Biochemist: The target is a KTSC domain-containing protein, or one domain of it: MNLKPVSSSRMNAVGWENNTMFIKFKDGSVYAYMNVSESHYIDFINSPSLGSALARFDKIHPYHRV

The starting antibody Fv is: VH: QVQLQQPGAELVQPGTSVRLSCKASGYTFTNHFMHWVKQRPGQGLEWIGEIYPYDGSVNYNEKFKTKATLTVDKSSSTAYMQLSSLTSEDSAVYYCTRSDIKHSVMEYWGQGTLVTVSA VL: DIQMTQSPASLSASVGETVTITCRASGNVDGSIAWYQQKQGKSPQLLVYNNKKLADGVPSRFSGSESGTQYSLKINSLQPEDFGSYYCQHSDEKTWTFGSGTKLELK

In silico complex, binder last:
Amino acid sequence: MNLKPVSSSRMNAVGWENNTMFIKFKDGSVYAYMNVSESHYIDFINSPSLGSALARFDKIHPYHRV
Amino acid sequence: QVQLQQPGAELVQPGTSVRLSCKASGYTFTNHFMHWVKQRPGQGLEWIGEIYPYDGSVNYNEKFKTKATLTVDKSSSTAYMQLSSLTSEDSAVYYCTRSDIKHSVMEYWGQGTLVTVSA
Amino acid sequence: DIQMTQSPASLSASVGETVTITCRASGNVDGSIAWYQQKQGKSPQLLVYNNKKLADGVPSRFSGSESGTQYSLKINSLQPEDFGSYYCQHSDEKTWTFGSGTKLELK
Repeated sequence: MNLKPVSSSRMNAVGWENNTMFIKFKDGSVYAYMNVSESHYIDFINSPSLGSALARFDKIHPYHRV
Repeated sequence: QVQLQQPGAELVQPGTSVRLSCKASGYTFTNHFMHWVKQRPGQGLEWIGEIYPYDGSVNYNEKFKTKATLTVDKSSSTAYMQLSSLTSEDSAVYYCTRSDIKHSVMEYWGQGTLVTVSA
Repeated sequence: DIQMTQSPASLSASVGETVTITCRASGNVDGSIAWYQQKQGKSPQLLVYNNKKLADGVPSRFSGSESGTQYSLKINSLQPEDFGSYYCQHSDEKTWTFGSGTKLELK
């Protein structure tokens, strides 16, 4: 899957597939966020602050390191 | 294991500059932000700024923008903070601390350097 | 910028008591709140991240919670090693802000 570059102090790229959001961080680590609908993913990538959006997603969605 | 080594103390004169060092080991130095935190005796913690060693980019607390300069030496895995135009208000313990990039928290701390600006 | 107002500034308690320390954010912080412990003469240590997740090795008697713009650290059944200073901390993409601190002293 091709992750799309994003502008963030911590994140390099984000992608979505099969209700799963993927985030690649600047240290090269990749995390999968489960149960993310496409509409929630679109809200995430269009957020004025990806760091704040990530904090909200951390509270709502299970995630694990890939 | 992750370690951040700082000198224990620096005694300096008012009006001069000092450069504090933070030697990192046990991880890939360029992959993690390094932060600097000030603590005056009996006082709380103040964030000074951060540097991303990969490209040397910095982000400062506005309060410290003209006081502190953050740099790194990638070849020695060492972060530096220069404090300029020292006054008694700069007498404090200065910590380096590495953040965890996913959770954005300061997970590892140096032991701190006590800077004393003699009046 | 978001300010973190921490209370109380100091607190005296006995071993075995339960205490709560609070931080109030000046606005909506959507971001994560962390809590740090600093023992006398030592570096701070992370206790809680993401408002209520315990860092590795932190005893379960510590717990974090949130309600609106208020964030709390609760310490159940204080132990001798729990005395020291506690700081909340907020971060966003660019700014890191510590609360003013709470000194927890043995009564």

Where do they meet?

Structural biologist: At target loops bearing Ser8 to Arg10, Lys26 and Asp27, strand aromatics including Phe25 and Tyr63, and a charged helix. Everything I say about structures and binding is computed, not measured. Antibody residues are marked HC or LC, for heavy or light chain, and numbered sequentially; unmarked residues are the target's.

Biochemist: Is tyrosine in place of HC Ile101, with isoleucine in place of HC His103, beneficial?

Structural biologist: No, it is predicted to be detrimental, so the starting design stays. HC Ile101, in CDR-H3, nestles against Arg10, Phe25, Lys26 and Asp27, while HC His103 only grazes the target. Tyrosine may be too bulky, but the mutant has no reliable pose to inspect.

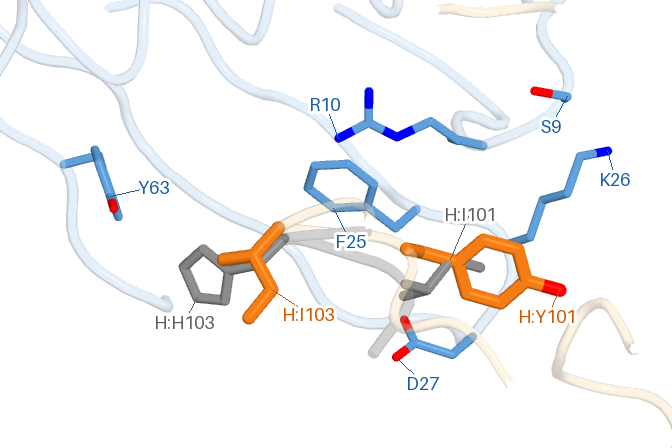
Tyrosine and isoleucine in place of HC Ile101 and HC His103, near Arg10 and Tyr63, with old side chains gray, new orange and target blue. Throughout, dashed lines are the polar contacts of just the one model drawn; some don't hold up in repeat predictions, and the text doesn't count them.

Biochemist: Does lysine in place of HC Asn31, with proline in place of HC Ile101, help or hurt?

Structural biologist: It helps in the predictions, and becomes the working design. Both positions still touch Asp27, and proline keeps the Phe25 contact and backbone hydrogen bond to Arg10. Its ring may stiffen the loop, though either edit could be responsible.

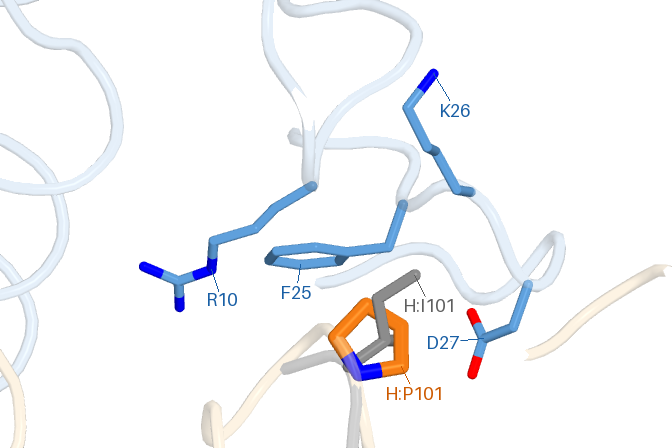
Proline in place of HC Ile101, near Arg10, Phe25 and Asp27.

Biochemist: Characterise arginine in place of HC Pro101, with phenylalanine in place of LC Gly31.

Structural biologist: Greatly impaired predicted binding, with no dependable pose. The proline rests on Phe25 and the CDR-L1 glycine brushes Ala55; larger residues may not fit.

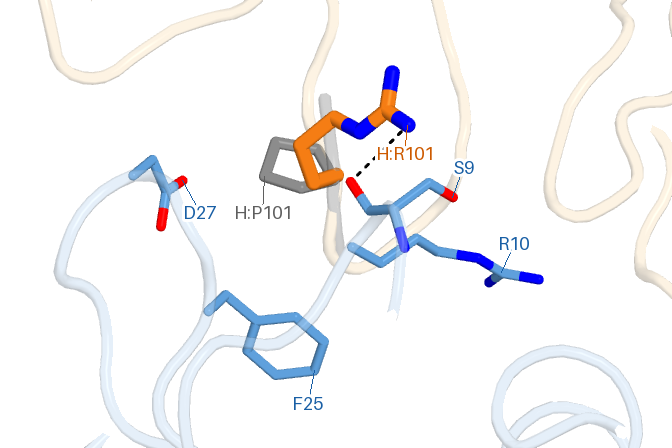
Arginine in place of HC Pro101, near Arg10 and Phe25.

Biochemist: Is glutamate in place of LC Gly31, with valine in place of LC Glu93, beneficial?

Structural biologist: No, modelled binding is far worse, and no convincing complex emerges. LC Glu93, in CDR-L3, hydrogen-bonds to Ser8, Ser9 and the Gly51 backbone. Valine's side chain cannot do that, although the added glutamate may also interfere.

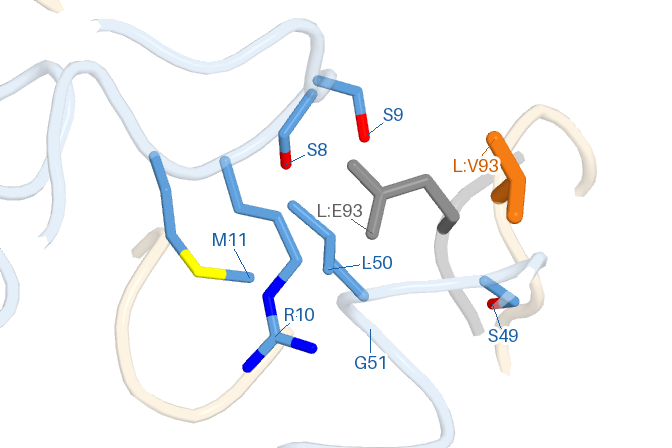
Valine in place of LC Glu93, near Ser8, Ser9 and Gly51.

Biochemist: Does histidine in place of HC Tyr52, with tyrosine in place of HC Ser104, help or hurt?

Structural biologist: It hurts predicted binding. Hydrogen bonds from HC Tyr52 to the Lys26 backbone and from HC Ser104 to Arg10 give way to packing alone, which may not compensate.

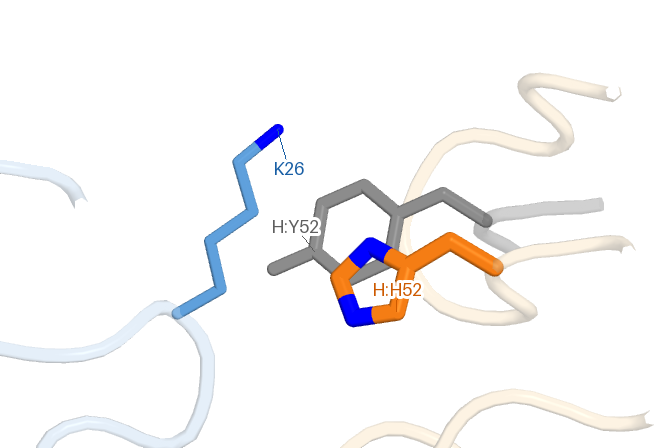
Histidine in place of HC Tyr52, beside Lys26.

Biochemist: What comes of phenylalanine in place of LC Asn51?

Structural biologist: Essentially unchanged predicted binding, so asparagine stays. The ring lies against Lys59, which asparagine scarcely reaches, but HC Tyr52 loses its bond to Lys26, perhaps cancelling any gain.

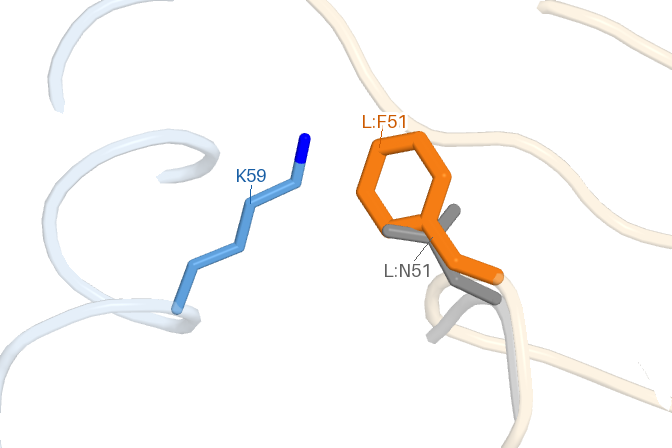
Phenylalanine in place of LC Asn51, beside Lys59.

Biochemist: Is threonine in place of HC Pro101, with glycine in place of LC Lys53, beneficial?

Structural biologist: No, it is computed to be detrimental. Threonine touches Arg10 and Phe25 but loses proline's backbone bond and Asp27 contact, while glycine gives up lysine's hydrogen bond to Tyr63. Either edit could matter.

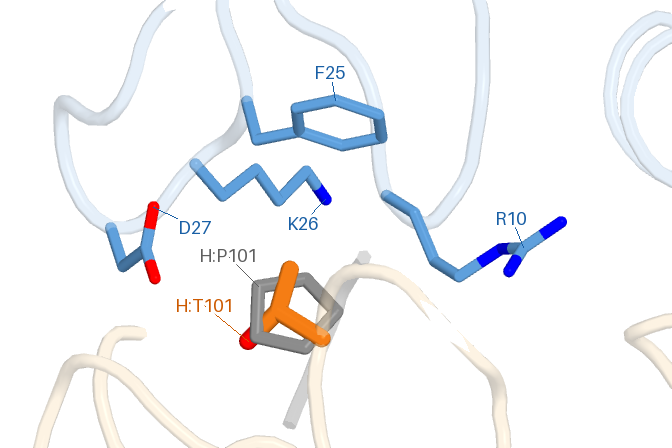
Threonine in place of HC Pro101, near Arg10 and Phe25.

Biochemist: Does lysine in place of HC Tyr52, with aspartate in place of LC Gly31, help or hurt?

Structural biologist: It hurts predicted binding badly and leaves the pose uncertain. Lysine would bring like charge toward Lys26, where tyrosine packs, and aspartate might crowd the helix around Ala55.

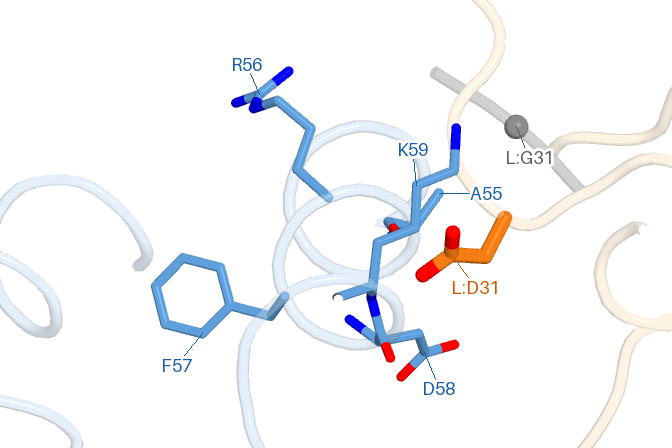
Aspartate in place of LC Gly31, overlaid on the earlier pose near Ala55 and Asp58.

Biochemist: Characterise tyrosine in place of HC His103.

Structural biologist: Improved predicted binding, and it joins the working design. Histidine only skims Arg10 and Tyr63, whereas tyrosine packs against Tyr63 and hydrogen-bonds to it. Its longer reach apparently outweighs losing the bond between HC Tyr52 and Lys26.

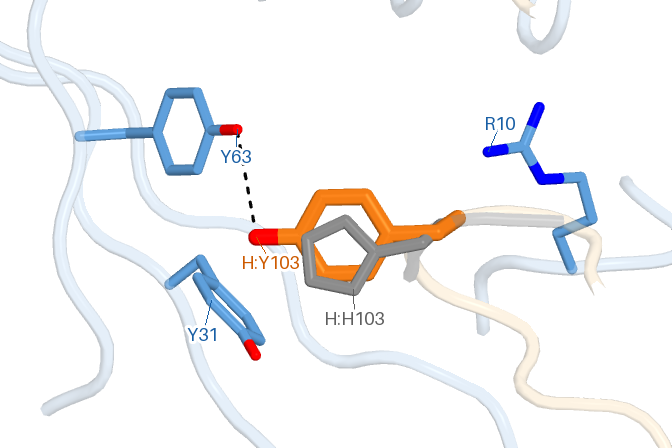
Tyrosine in place of HC His103, near Arg10 and Tyr63.

Biochemist: Is glutamate in place of HC Ser57 beneficial?

Structural biologist: No, it is inconsequential in the predictions, and serine stays. This CDR-H2 position goes from having no steady partner to a salt bridge with Lys26, but contacts with Asp27, Arg10 and Tyr63 lapse elsewhere, possibly offsetting it.

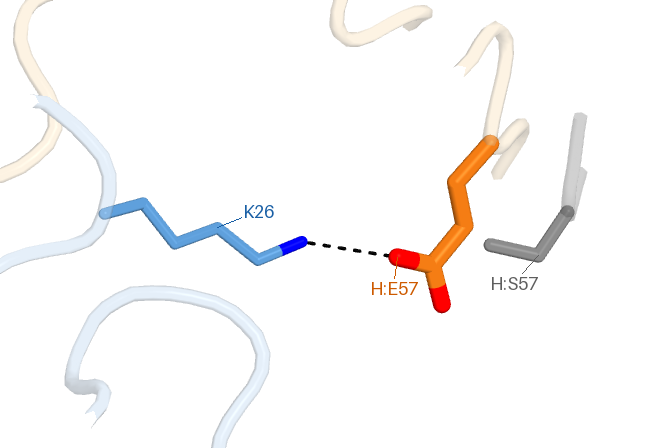
Glutamate in place of HC Ser57, beside Lys26.

Biochemist: Does proline in place of HC Ser104 help or hurt?

Structural biologist: Neither, as modelled, so the working design stands. A hydrogen bond to Arg10 becomes packing, and HC Tyr52 regains its Lys26 bond. The exchanges seem to balance.

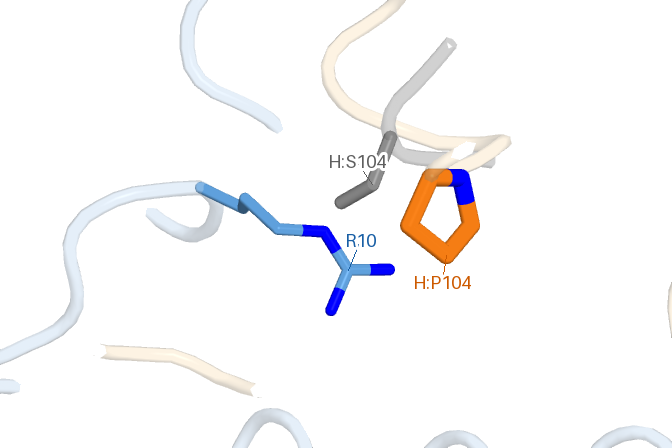
Proline in place of HC Ser104, beside Arg10.

Biochemist: How does serine in place of HC Pro101 fare?

Structural biologist: Predicted binding is impaired. Serine keeps the backbone bond to Arg10 and touches Phe25, but loses packing against Arg10 and Asp27. This lone edit suggests that proline's ring matters, through shape or rigidity.

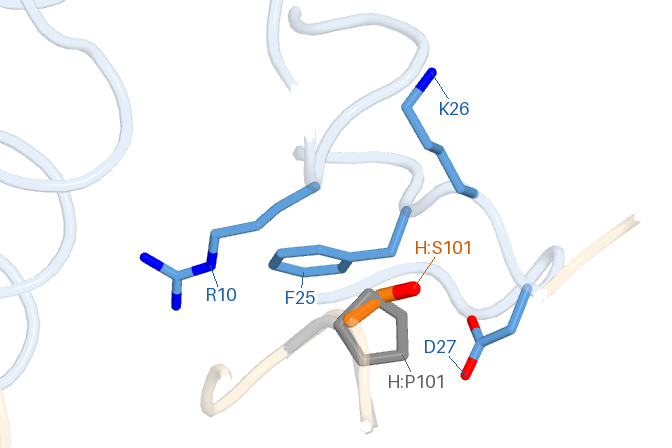
Serine in place of HC Pro101, near Arg10, Phe25 and Asp27.

Biochemist: Is tyrosine in place of LC Asp30, with phenylalanine in place of LC Lys53, beneficial?

Structural biologist: Yes, by prediction, and both carry forward. Tyrosine trades a salt bridge with Arg56 for packing on Ser52 and a backbone bond to Lys59. The lysine by now hardly reaches Tyr63, whereas phenylalanine lies against Asp58 and Lys59. Together they suggest that this helix suits aromatic cover despite its charges.

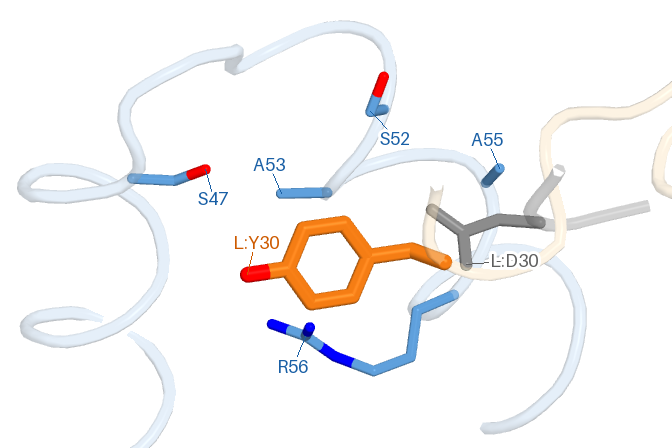
Tyrosine in place of LC Asp30, near Ser52 and Arg56.

Biochemist: Do aspartates in place of HC Pro101 and HC Lys102 help or hurt?

Structural biologist: They hurt severely in the predictions, leaving no trustworthy pose. HC Lys102 lies among Phe25, Tyr31 and Tyr63, hydrogen-bonds to Tyr33 and pairs with Asp58. Short acids would probably forfeit that fit and repel Asp27 and Asp58.

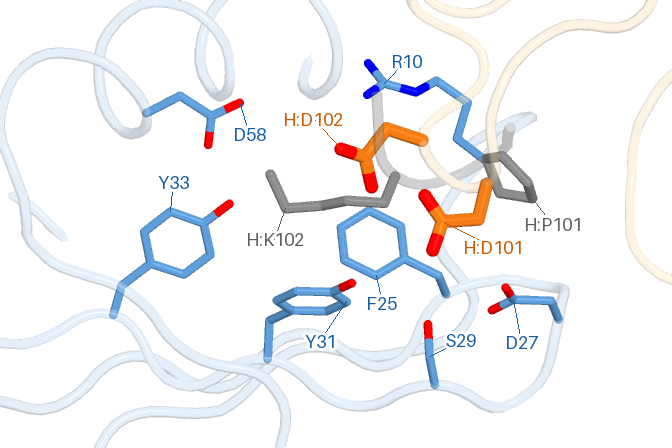
Aspartates in place of HC Pro101 and HC Lys102, overlaid on the earlier pose near Asp27 and Asp58.

Biochemist: Characterise proline in place of HC Ser104, with aspartate in place of LC Glu93.

Structural biologist: Improved computed binding, and both enter the working design. Proline packs on Arg10, as serine does by this stage. Aspartate keeps glutamate's bonds to Ser8 and the Leu50 and Gly51 backbones, while its side chain swaps Ser9 for Ser49. Proline alone makes little difference earlier, so the shorter acid may be responsible, though they could cooperate.

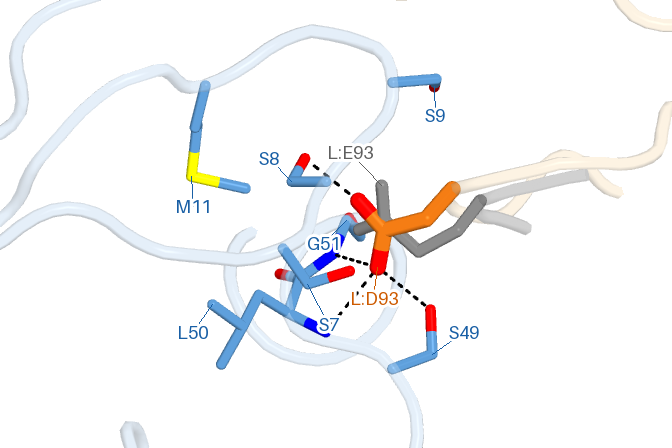
Aspartate in place of LC Glu93, near Ser8, Ser9 and Ser49.

Biochemist: Is leucine in place of HC Phe33, with aspartate in place of LC Tyr30, beneficial?

Structural biologist: No, this mutant is predicted to be far worse. Leucine touches Ser9 instead of Arg10 and Lys26; aspartate recovers the Arg56 salt bridge but loses Ala53 and Lys59. Hydrogen bonds from HC Tyr52 and HC Pro101 also vanish, suggesting a wider shift.

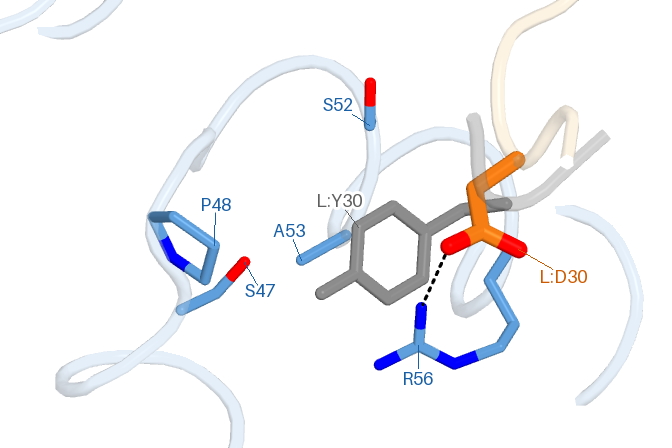
Aspartate in place of LC Tyr30, near Ser52 and Arg56.

Biochemist: Which design is best overall?

Structural biologist: The one with HC Lys31, HC Pro101, HC Tyr103, HC Pro104, LC Tyr30, LC Phe53 and LC Asp93. Its interface is confidently modelled, and its predicted binding is far better than at the start: VH: QVQLQQPGAELVQPGTSVRLSCKASGYTFTKHFMHWVKQRPGQGLEWIGEIYPYDGSVNYNEKFKTKATLTVDKSSSTAYMQLSSLTSEDSAVYYCTRSDPKYPVMEYWGQGTLVTVSA VL: DIQMTQSPASLSASVGETVTITCRASGNVYGSIAWYQQKQGKSPQLLVYNNKFLADGVPSRFSGSESGTQYSLKINSLQPEDFGSYYCQHSDDKTWTFGSGTKLELK

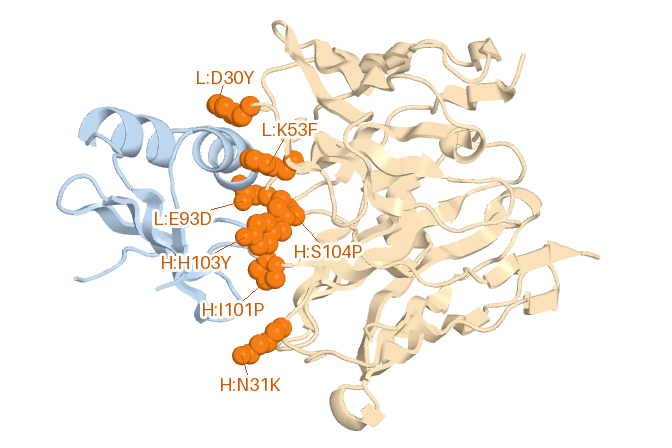
The final complex, target pale blue and binder pale orange, with changed side chains as orange spheres.

Biochemist: What does this target want from a binder?

Structural biologist: The predictions favor a CDR-H3 whose backbone holds Arg10, with compact HC Pro101 against Phe25, long, positive HC Lys102 reaching past the aromatics to Asp58, and HC Tyr103 near Tyr63. Around it, they favor aromatic HC Phe33 and HC Tyr52 beside Lys26, aromatic LC Tyr30 and LC Phe53 on the helix, and a short acid, LC Asp93, among the loop serines.

They disfavor bulky, polar or charged replacements for HC Pro101 and, judging only from paired edits, larger residues in place of LC Gly31. An extra salt bridge is not reliably rewarded when packing and hydrogen bonds are lost along the way.